# A minibinder for bacterial dUTPase, edit by edit

The target was a bacterial deoxyuridine 5'-triphosphate nucleotidohydrolase (dUTPase), an enzyme that hydrolyses dUTP, and the starting design was a 76-residue minibinder. All structures and binding effects described here came from a structure prediction model and are presumably reasonable guesses, but none was measured.

Target sequence: MKIKVKKLSPDAILPEYHSEGAAGADIYCCLEKDIELKPNEIVIIPTGLAVEIPEGYELQIRPRSGLASKGIILPNSPGTIDSDYRGEIKVIVMNLSGSNFVIKKHDRIAQMVLSKFEKIEFIEVDELSPTRRGEGGFGSTGVKRKF

Starting design: MKAARIKITEDGEVEASIDDDWEPVPVVESPEEDPDYPMKIDQVFPVGDKAYRVELAISQDFNVRVLSKRRLKRRS

Structure prediction before any mutation:
């Protein structure tokens, strides 16, 4: 799908899929210089990008697994960008690693996933159709996985 | 472009900076949700030998407010 993107800085880098099967496009920082994020600090990172998302879609801002495993998290993840937002996309990052972490001026700091959604029209009823699970919740159907 | 940084001081104050000019983040002690501030962060911040639970609200334009802050007790 084609999405309009505006660079708010000439140094901004468009998001990039790193493989054919990738569901998320990597998001680059647009910083003037590297920053050192101390333990337990939060930073709001500019991307220099604004987008026009089609109605009925959202952009989800998700962590990259390589950073998350090092304790560099997105504390509001998953972030949702609505189709009517025209402001700069920024990434909120928190350092929970216990040590200083250097964010380079064009690091890949997050990923974005374009997602289609349906709005729900709720129909209030007194009864629901019965099922084998019923009100049983997780695992009530007896399906088990090993991990 | 410049990043906005947020920290909690040893006294439990929430501060933000763009160019190392740290200023207090506004505290809004309101229980009601503000639709202009849809993003929430609720985290425990260790600061030295202390810890604070801090709730932040962030607008879609990335303005930050403190919703609550309190010092956590430690086991004796």
């Amino acid at each position: 799908m084609k999405i309009k993107v505006k660079k708010l800085s000439p140094d901004a880098i468009l998001p990039e899929y790193h493989s054919e099967g990738a569901a998320g496009a990597d998001i680059y920082c647009c910083l003037e210089k590297d920053i050192e994020l101390k333990p337990n600090e939060i930073v709001i990172i500019p991307t220099g990008l604004a987008v026009e998302i089609p109605e009925g879609y959202e952009l989800q801002i998700r962590p990259r697994s390589g950073l998350a495993s090092k304790g560099i998290i997105l504390p509001n993840s998953p972030g949702t960008i609505d189709s009517d937002y025209r402001g700069e996309i920024k990434v909120i990052v928190m350092n929970l690693s216990g040590s200083n972490f250097v964010i380079k001026k064009h690091d890949r700091i997050a990923q974005m996933v374009l997602s289609k959604f349906e709005k729900i029209e709720f129909i209030e009823v007194d009864e629901l159709s019965p099922t084998r699970r019923g009100e049983g919740g997780f695992g009530s159907t007896g399906v088990k996985r090993k991990f | 472009m410049k990043a906005a940084r947020i920290k909690i001081t040893e006294d439990g104050e929430v501060e933000a900076s763009i160019d190392d000019d740290w200023e207090p983040v506004p505290v809004v002690e309101s229980p009601e949700e503000d639709p202009d501030y849809p993003m929430k962060i609720d985290q425990v911040f260790p600061v030295g030998d202390k810890a604070y639970r801090v709730e932040l609200a962030i607008s879609q334009d990335f303005n930050v407010r403190v919703l609550s802050k309190r010092r956590l007790k430690r086991r004796s």

The binder's first strand lay along a target strand, with backbone hydrogen bonds from its Ala4 and Ile6 to the target's Ile44 and Ile42, and a salt bridge from its Arg5 to Glu41. At the N-terminus, Met1 rested among the target's Ser9, Cys30, Pro46, Gly48 and Glu88.

Further along the binder, Ile41, Gln43, Phe45, Ile58 and Phe62 covered a largely hydrophobic target surface that included Ile42, Ile44, Ile92 and Met94. The binder's Pro46 met the target's Asn40, and its Gln60 met Tyr85. Each trial was made on the best design so far, called the template, and compared with it.

## Trial 1: Gln60Asp

Gln60Asp was predicted to impair binding. In a binder loop, Gln60 had lain against the target's Tyr85 and hydrogen-bonded to it through the backbone. Aspartate lost both contacts and made a backbone hydrogen bond to the target's Lys90 instead, while the binder's Ile58 and Phe62 left Ile92. The shorter, charged side chain seemed a poor replacement, and the starting design remained the template.

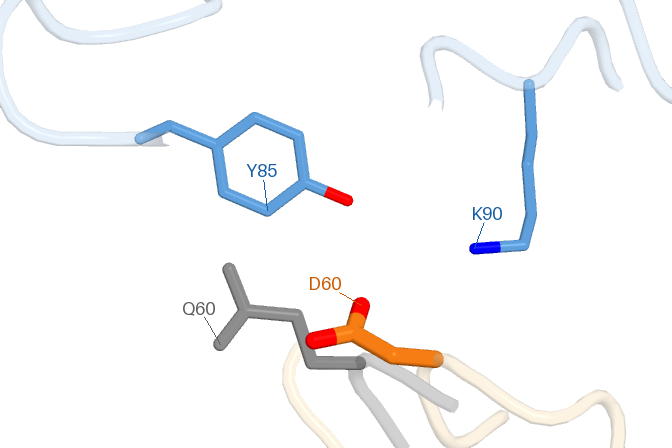
Gln60Asp near the target's Tyr85 and Lys90, with the old side chain gray, the new one orange and target residues blue. Dashes in these pictures mark polar contacts in a single prediction; only those that persist from model to model count as bonds in the text.

## Trial 2: Ile58Asn

With Ile58Asn, predicted binding was much weaker. Ile58, on the binder's fifth strand, had packed against the target's Ile92; asparagine instead touched Ile44 and hydrogen-bonded to Lys90. The binder's Ile41 also lost its contacts with the target's Ile42 and Pro75. A new hydrogen bond probably could not repay the cost of placing an amide on a hydrophobic surface, and the edit was dropped.

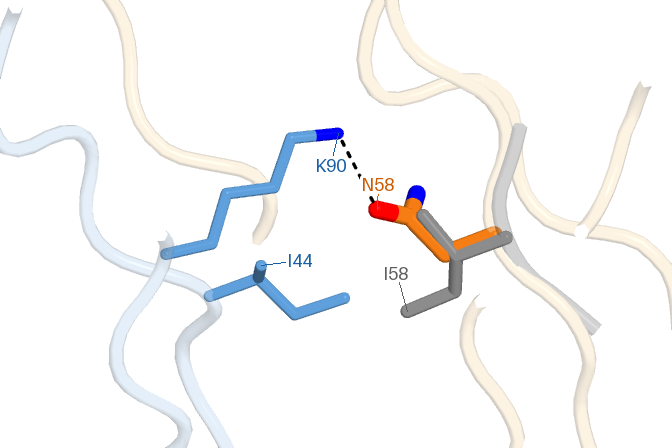
Ile58Asn with the target's Ile44 and Lys90, the old binder laid onto the new pose.

## Trial 3: Met1Phe/Gln60Val

Met1Phe/Gln60Val scored below the template. Phenylalanine kept much of the N-terminal packing and reached the target's Leu8, but lost the packing and backbone hydrogen bond with Cys30. Valine preserved both of the binder's position 60 contacts with the target's Tyr85. The loss at Cys30 may have mattered, although the pair could not be separated, and neither edit was kept.

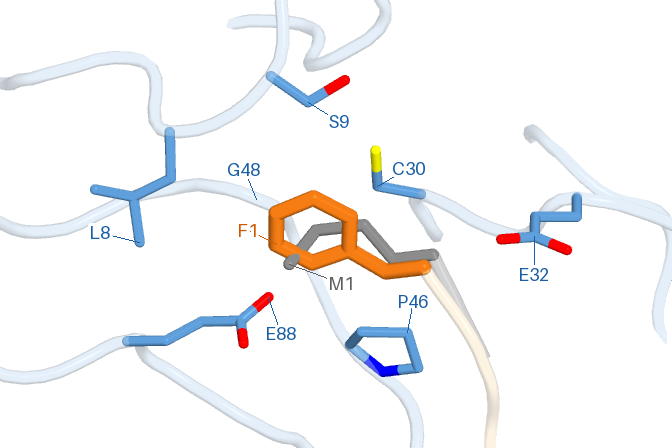
Met1Phe among the target's Leu8, Ser9, Cys30, Glu32, Pro46, Gly48 and Glu88.

## Trial 4: Ile58Gly/Val64Ile

Ile58Gly/Val64Ile was predicted to impair binding greatly. Glycine gave up the packing on the target's Ile92 and made no lasting contact, while isoleucine on the binder's sixth strand only grazed the target's Ile44, as valine had. Together with trial 2, this suggested a need for a hydrophobic side chain at binder position 58, though a contribution from Val64Ile could not be excluded. The template stood.

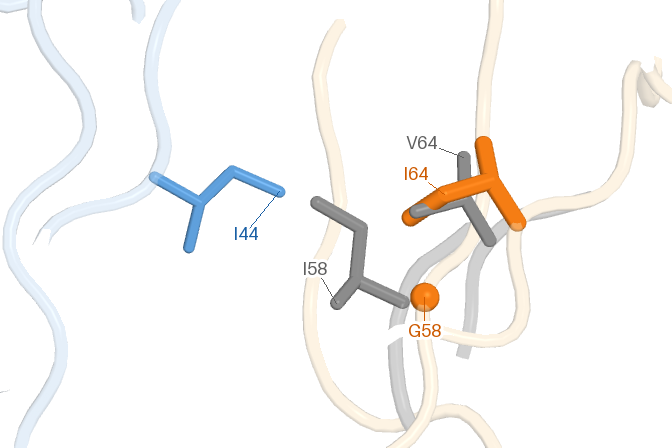
Ile58Gly and Val64Ile beside the target's Ile44, the old binder laid onto the new pose.

## Trial 5: Ile6Ala/Gln60Ile

Ile6Ala/Gln60Ile scored far below the template, and the model could no longer place the binder with confidence. The binder's Ile6 had both paired with and packed against the target's Ile42, and its Gln60 had engaged Tyr85. Trimming a side chain in the paired strand was a plausible cause, but either edit might have contributed. Both were discarded.

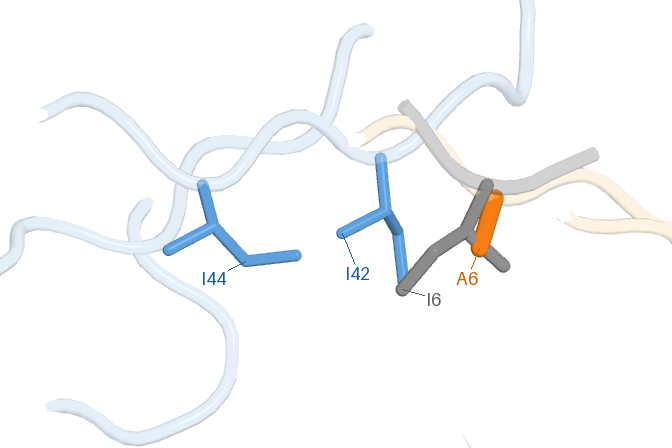
Ile6Ala with the target's Ile42 and Ile44.

## Trial 6: Ile6Asn

Ile6Asn also made predicted binding much weaker, again leaving the pose uncertain. This time the binder's position 6 was changed alone. Asparagine retains the backbone groups needed to pair with the target's Ile42, so the loss presumably arose from the side chain, which is polar and less suited to a strand than isoleucine. Ile6 stayed.

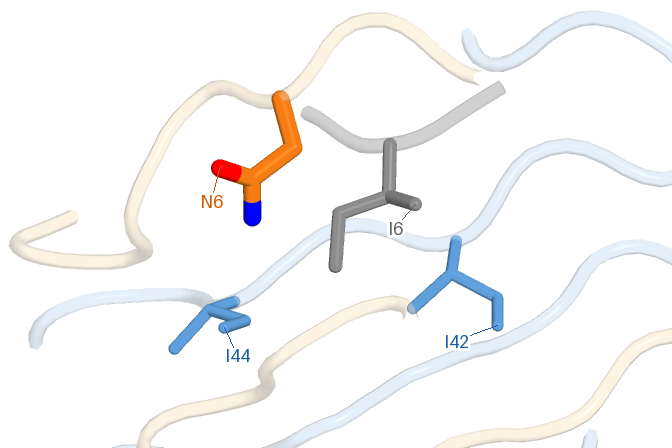
Ile6Asn near the target's Ile42 and Ile44, the variant laid onto the earlier design's pose.

## Trial 7: Ala4Ser/Phe62His

Predicted binding was weaker with Ala4Ser/Phe62His. Serine kept the backbone pairing with the target's Ile44. On the binder's sixth strand, histidine still touched the target's Ile44 and Lys90 and added a hydrogen bond to the lysine, but lost phenylalanine's contact with Ile92, as did the binder's Ile58. Both edits added polarity near target isoleucines, which may explain the result without singling out either. Neither was retained.

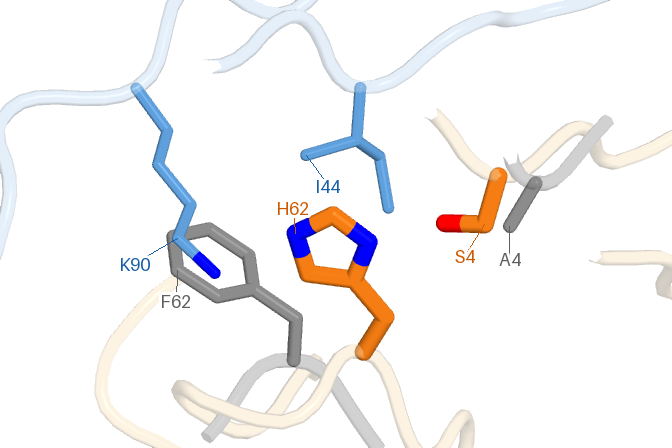
Phe62His and Ala4Ser with the target's Ile44 and Lys90, the old binder laid onto the new pose.

## Trial 8: Leu56Gly

Leu56Gly scored far below the template and yielded no reliable pose. Leu56, on the binder's fifth strand, had only brushed the target's Ile42, so direct contact hardly explained the loss. Glycine removes hydrophobic bulk and loosens a strand, and it may have undermined the sheet that presents the binding residues. The leucine was kept.

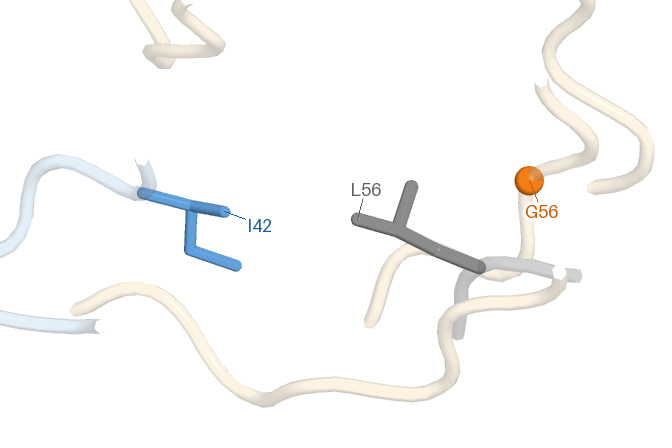
Leu56Gly near the target's Ile42.

## Trial 9: Ala4Glu/Ile41Ser

With Ala4Glu/Ile41Ser, predicted binding was much weaker. Glutamate preserved the backbone bond to the target's Ile44 but set a charge beside it. On the binder's fourth strand, serine lost isoleucine's packing on the target's Ile42 and scarcely reached Pro75, and the binder's Met1 came away from Ser9 and Cys30. Either substitution could have spoiled the hydrophobic fit, and the template was unchanged.

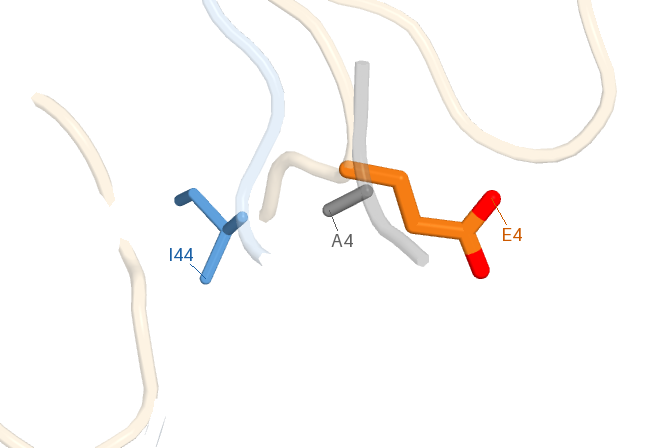
Ala4Glu beside the target's Ile44.

## Trial 10: Asp20Tyr

Asp20Tyr was predicted to improve binding. Asp20, in a binder loop, had made no lasting contact with the target. Tyrosine lay against the target's Leu31, Glu32, Lys33 and Ile35 and hydrogen-bonded to the backbone of Glu32. Its ring can cover nonpolar atoms while its hydroxyl meets a backbone group, a combination that probably suited this mixed surface.

The binder's Trp22 also gained contact with the target's Ile35, and its Ala4 with Ile44, although Met1 lost its backbone bonds to Cys30 and Glu32. This design became the template.

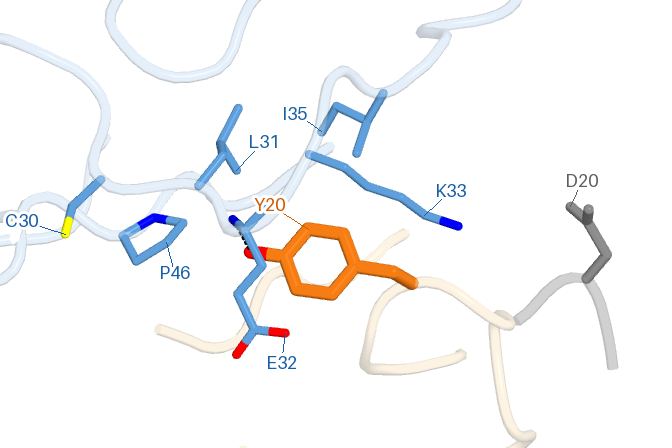
Asp20Tyr with the target's Cys30, Leu31, Glu32, Lys33, Ile35 and Pro46, the old binder laid onto the new pose.

## Trial 11: Tyr20Asn

Tyr20Asn scored below the new template. Like the original aspartate, asparagine found no steady partner on the target, and the binder's Met1 recovered its backbone bonds to Cys30 and Glu32. Since a neutral side chain of similar size did not match tyrosine, the earlier gain probably came from the ring's reach and packing more than from removing a charge. Tyr20 was retained.

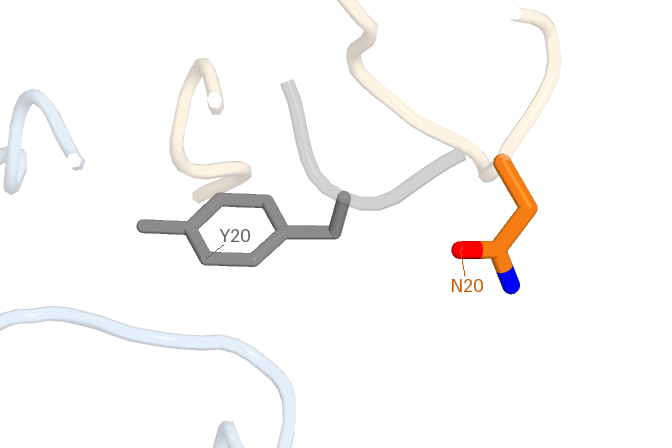
Tyr20Asn, the old binder laid onto the new pose, with no target residue close enough to draw.

## Trial 12: Met39His

Predicted binding was weaker with Met39His. In the template, Met39 on the binder's fourth strand packed against the target's Lys90. Histidine kept that contact and added a hydrogen bond to the target's Tyr85, so the contacts alone did not explain the decline. A flexible, nonpolar chain may fit the lysine's hydrocarbon stem better than a polar ring does. The edit was set aside.

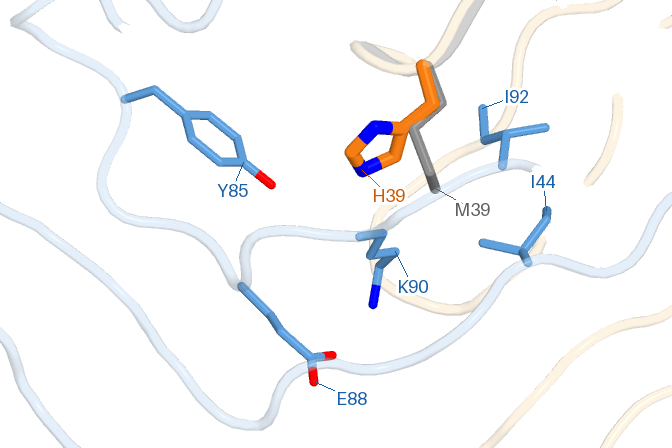
Met39His among the target's Ile44, Tyr85, Glu88, Lys90 and Ile92.

## Trial 13: Met39Ser

Met39Ser was predicted to impair binding severely. Serine lost the packing on the target's Lys90 and only skimmed Ile92. The series at this binder position suggested that both length and hydrophobicity counted: histidine kept the reach and cost less, whereas serine gave up both. Methionine stayed in the template.

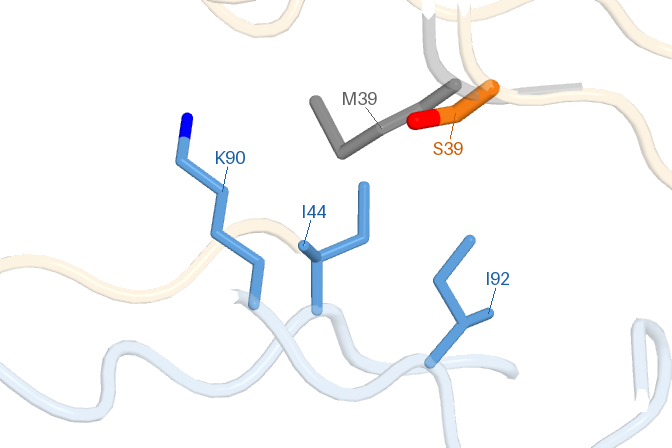
Met39Ser with the target's Ile44, Lys90 and Ile92.

## Trial 14: Pro46Asp

Pro46Asp scored far below the template. Proline, on the binder's fourth strand, had rested against the target's Asn40, and aspartate exchanged that packing for a backbone hydrogen bond to the same residue. The binder's Ala4 and Lys7 also lost contact with the target's Ile44 and Glu41. Proline's rigid ring may have held this edge of the interface in shape, and it was kept.

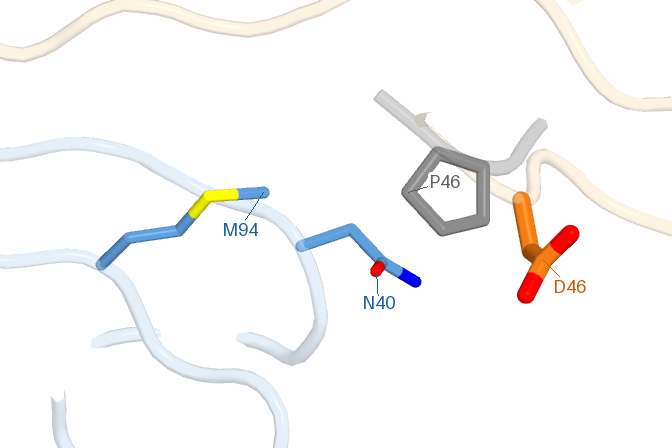
Pro46Asp near the target's Asn40 and Met94.

## Trial 15: Gln60Ala

Gln60Ala made predicted binding much weaker. In this template, the binder's Gln60 hydrogen-bonded to the target's Tyr85 and Lys90. Alanine touched Tyr85 and bonded to it through the backbone, but had no side-chain amide to offer, and the binder's Tyr20 lost contact with the target's Leu31. With aspartate also disfavored, the position appeared to need a long, neutral, polar side chain. Glutamine remained.

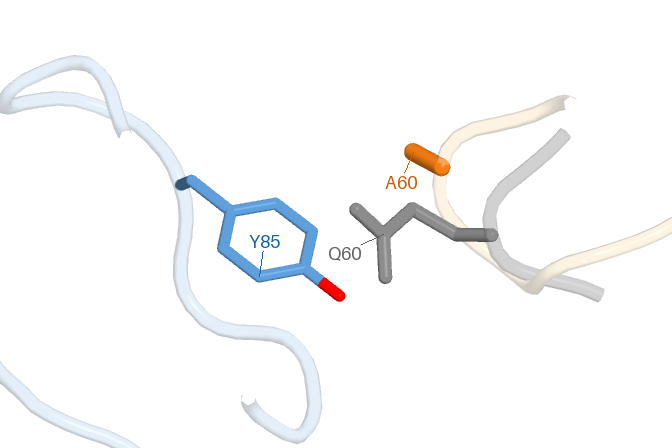
Gln60Ala beside the target's Tyr85, the old binder laid onto the new pose.

## Trial 16: Ala3Leu

With Ala3Leu, the design scored far below the template. Ala3, just before the binder's first strand, had lightly touched the target's Leu31, Ile35, Ile44 and Pro46. Leucine packed on Ile35 and Val43, but the binder's Met1 lost Ser9 and Cys30, and its Lys7 lost Glu41. The larger side chain probably crowded a tight space and displaced its neighbors, and it was not adopted.

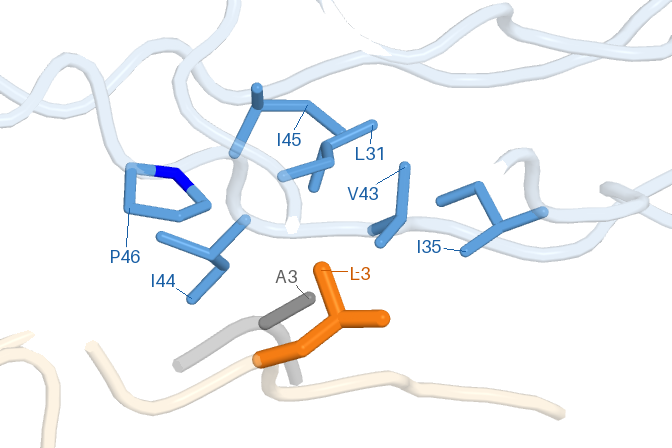
Ala3Leu among the target's Leu31, Ile35, Val43, Ile44, Ile45 and Pro46.

## Trial 17: Ile6Phe

Predicted binding was much weaker with Ile6Phe. Phenylalanine kept the backbone pairing with the target's Ile42 and added packing on Ile42 and Ile44, but the pose shifted. The binder's Met1 left the target's Leu8 and Gly48, and its Tyr20 left Leu31. Taken with the asparagine result, this suggested that isoleucine's size and branched shape mattered as well as its hydrophobicity. Ile6 was again retained.

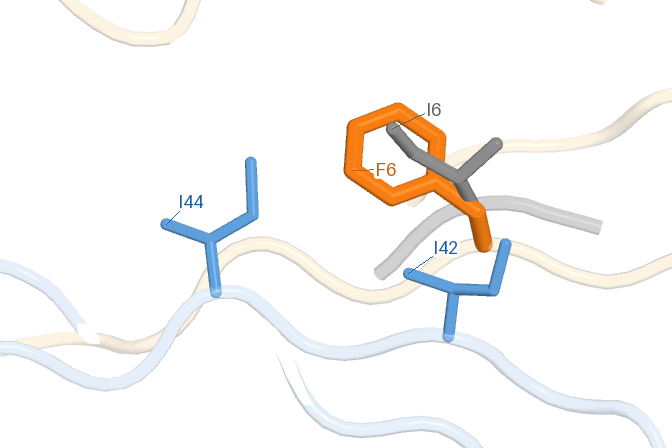
Ile6Phe with the target's Ile42 and Ile44.

## Trial 18: Asp19Ala

Asp19Ala scored above the template. Neither residue at this binder loop position made lasting contact with the target, and the only gain was a restored backbone bond between the binder's Met1 and the target's Cys30. The contacts thus explained little. Removing a negative charge next to Tyr20, which lay on the target's Glu32, may have eased repulsion or settled the loop. The edit was carried forward.

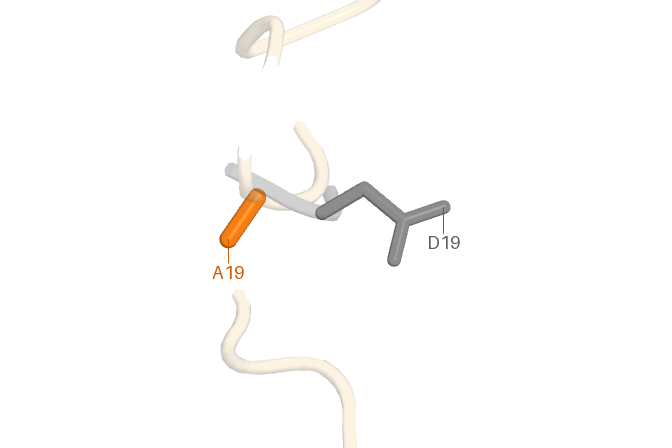
Asp19Ala, with no target residue close enough to draw.

## Trial 19: Ala4Leu/Phe45Met

Predicted binding was stronger with Ala4Leu/Phe45Met. Leucine kept alanine's backbone bond and packing with the target's Ile44 while offering more nonpolar surface. Methionine, on the binder's fourth strand, kept phenylalanine's contact with the target's Ile42 but not with Met94. The binder's Met39 also reached Ile44. Fuller cover of that isoleucine was a plausible cause, though neither edit was tested alone. Both entered the template.

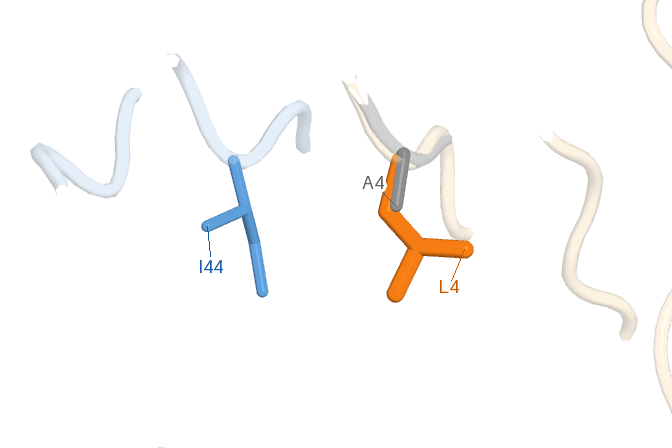
Ala4Leu against the target's Ile44.

## The final design

The best design overall carried Ala4Leu/Asp19Ala/Asp20Tyr/Phe45Met. Its predicted binding was much stronger than that of the starting design, and its interface was modelled with confidence.

Final design: MKALRIKITEDGEVEASIAYDWEPVPVVESPEEDPDYPMKIDQVMPVGDKAYRVELAISQDFNVRVLSKRRLKRRS

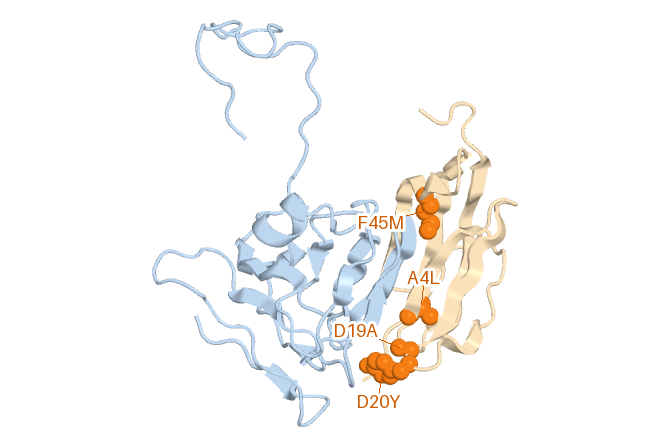
The whole final complex, with the target pale blue, the binder pale orange and side chains that differ from the start shown as orange spheres.

## What this target wants from a binder

The predictions favor a binder strand paired with the target's Ile42 and Ile44, backed by hydrophobic cover over those residues, Ile92 and the stem of Lys90. On the binder, this means isoleucine at 6, methionine at 39 and isoleucine at 58, with Leu56 probably supporting the sheet. Paired edits give less certain support to Leu4, Ile41, Met45 and Phe62.

Around that center, the predictions favor tyrosine at binder position 20 for the target's Leu31 to Ile35 stretch, with alanine in place of aspartate at 19. They also favor the binder's Gln60 for hydrogen bonding near the target's Tyr85, its Pro46 against Asn40, and a small residue at binder position 3.

They disfavor polar or very small replacements on the hydrophobic face, even those that add a hydrogen bond, and extra bulk at binder positions 3 and 6, where new packing came at the expense of contacts elsewhere.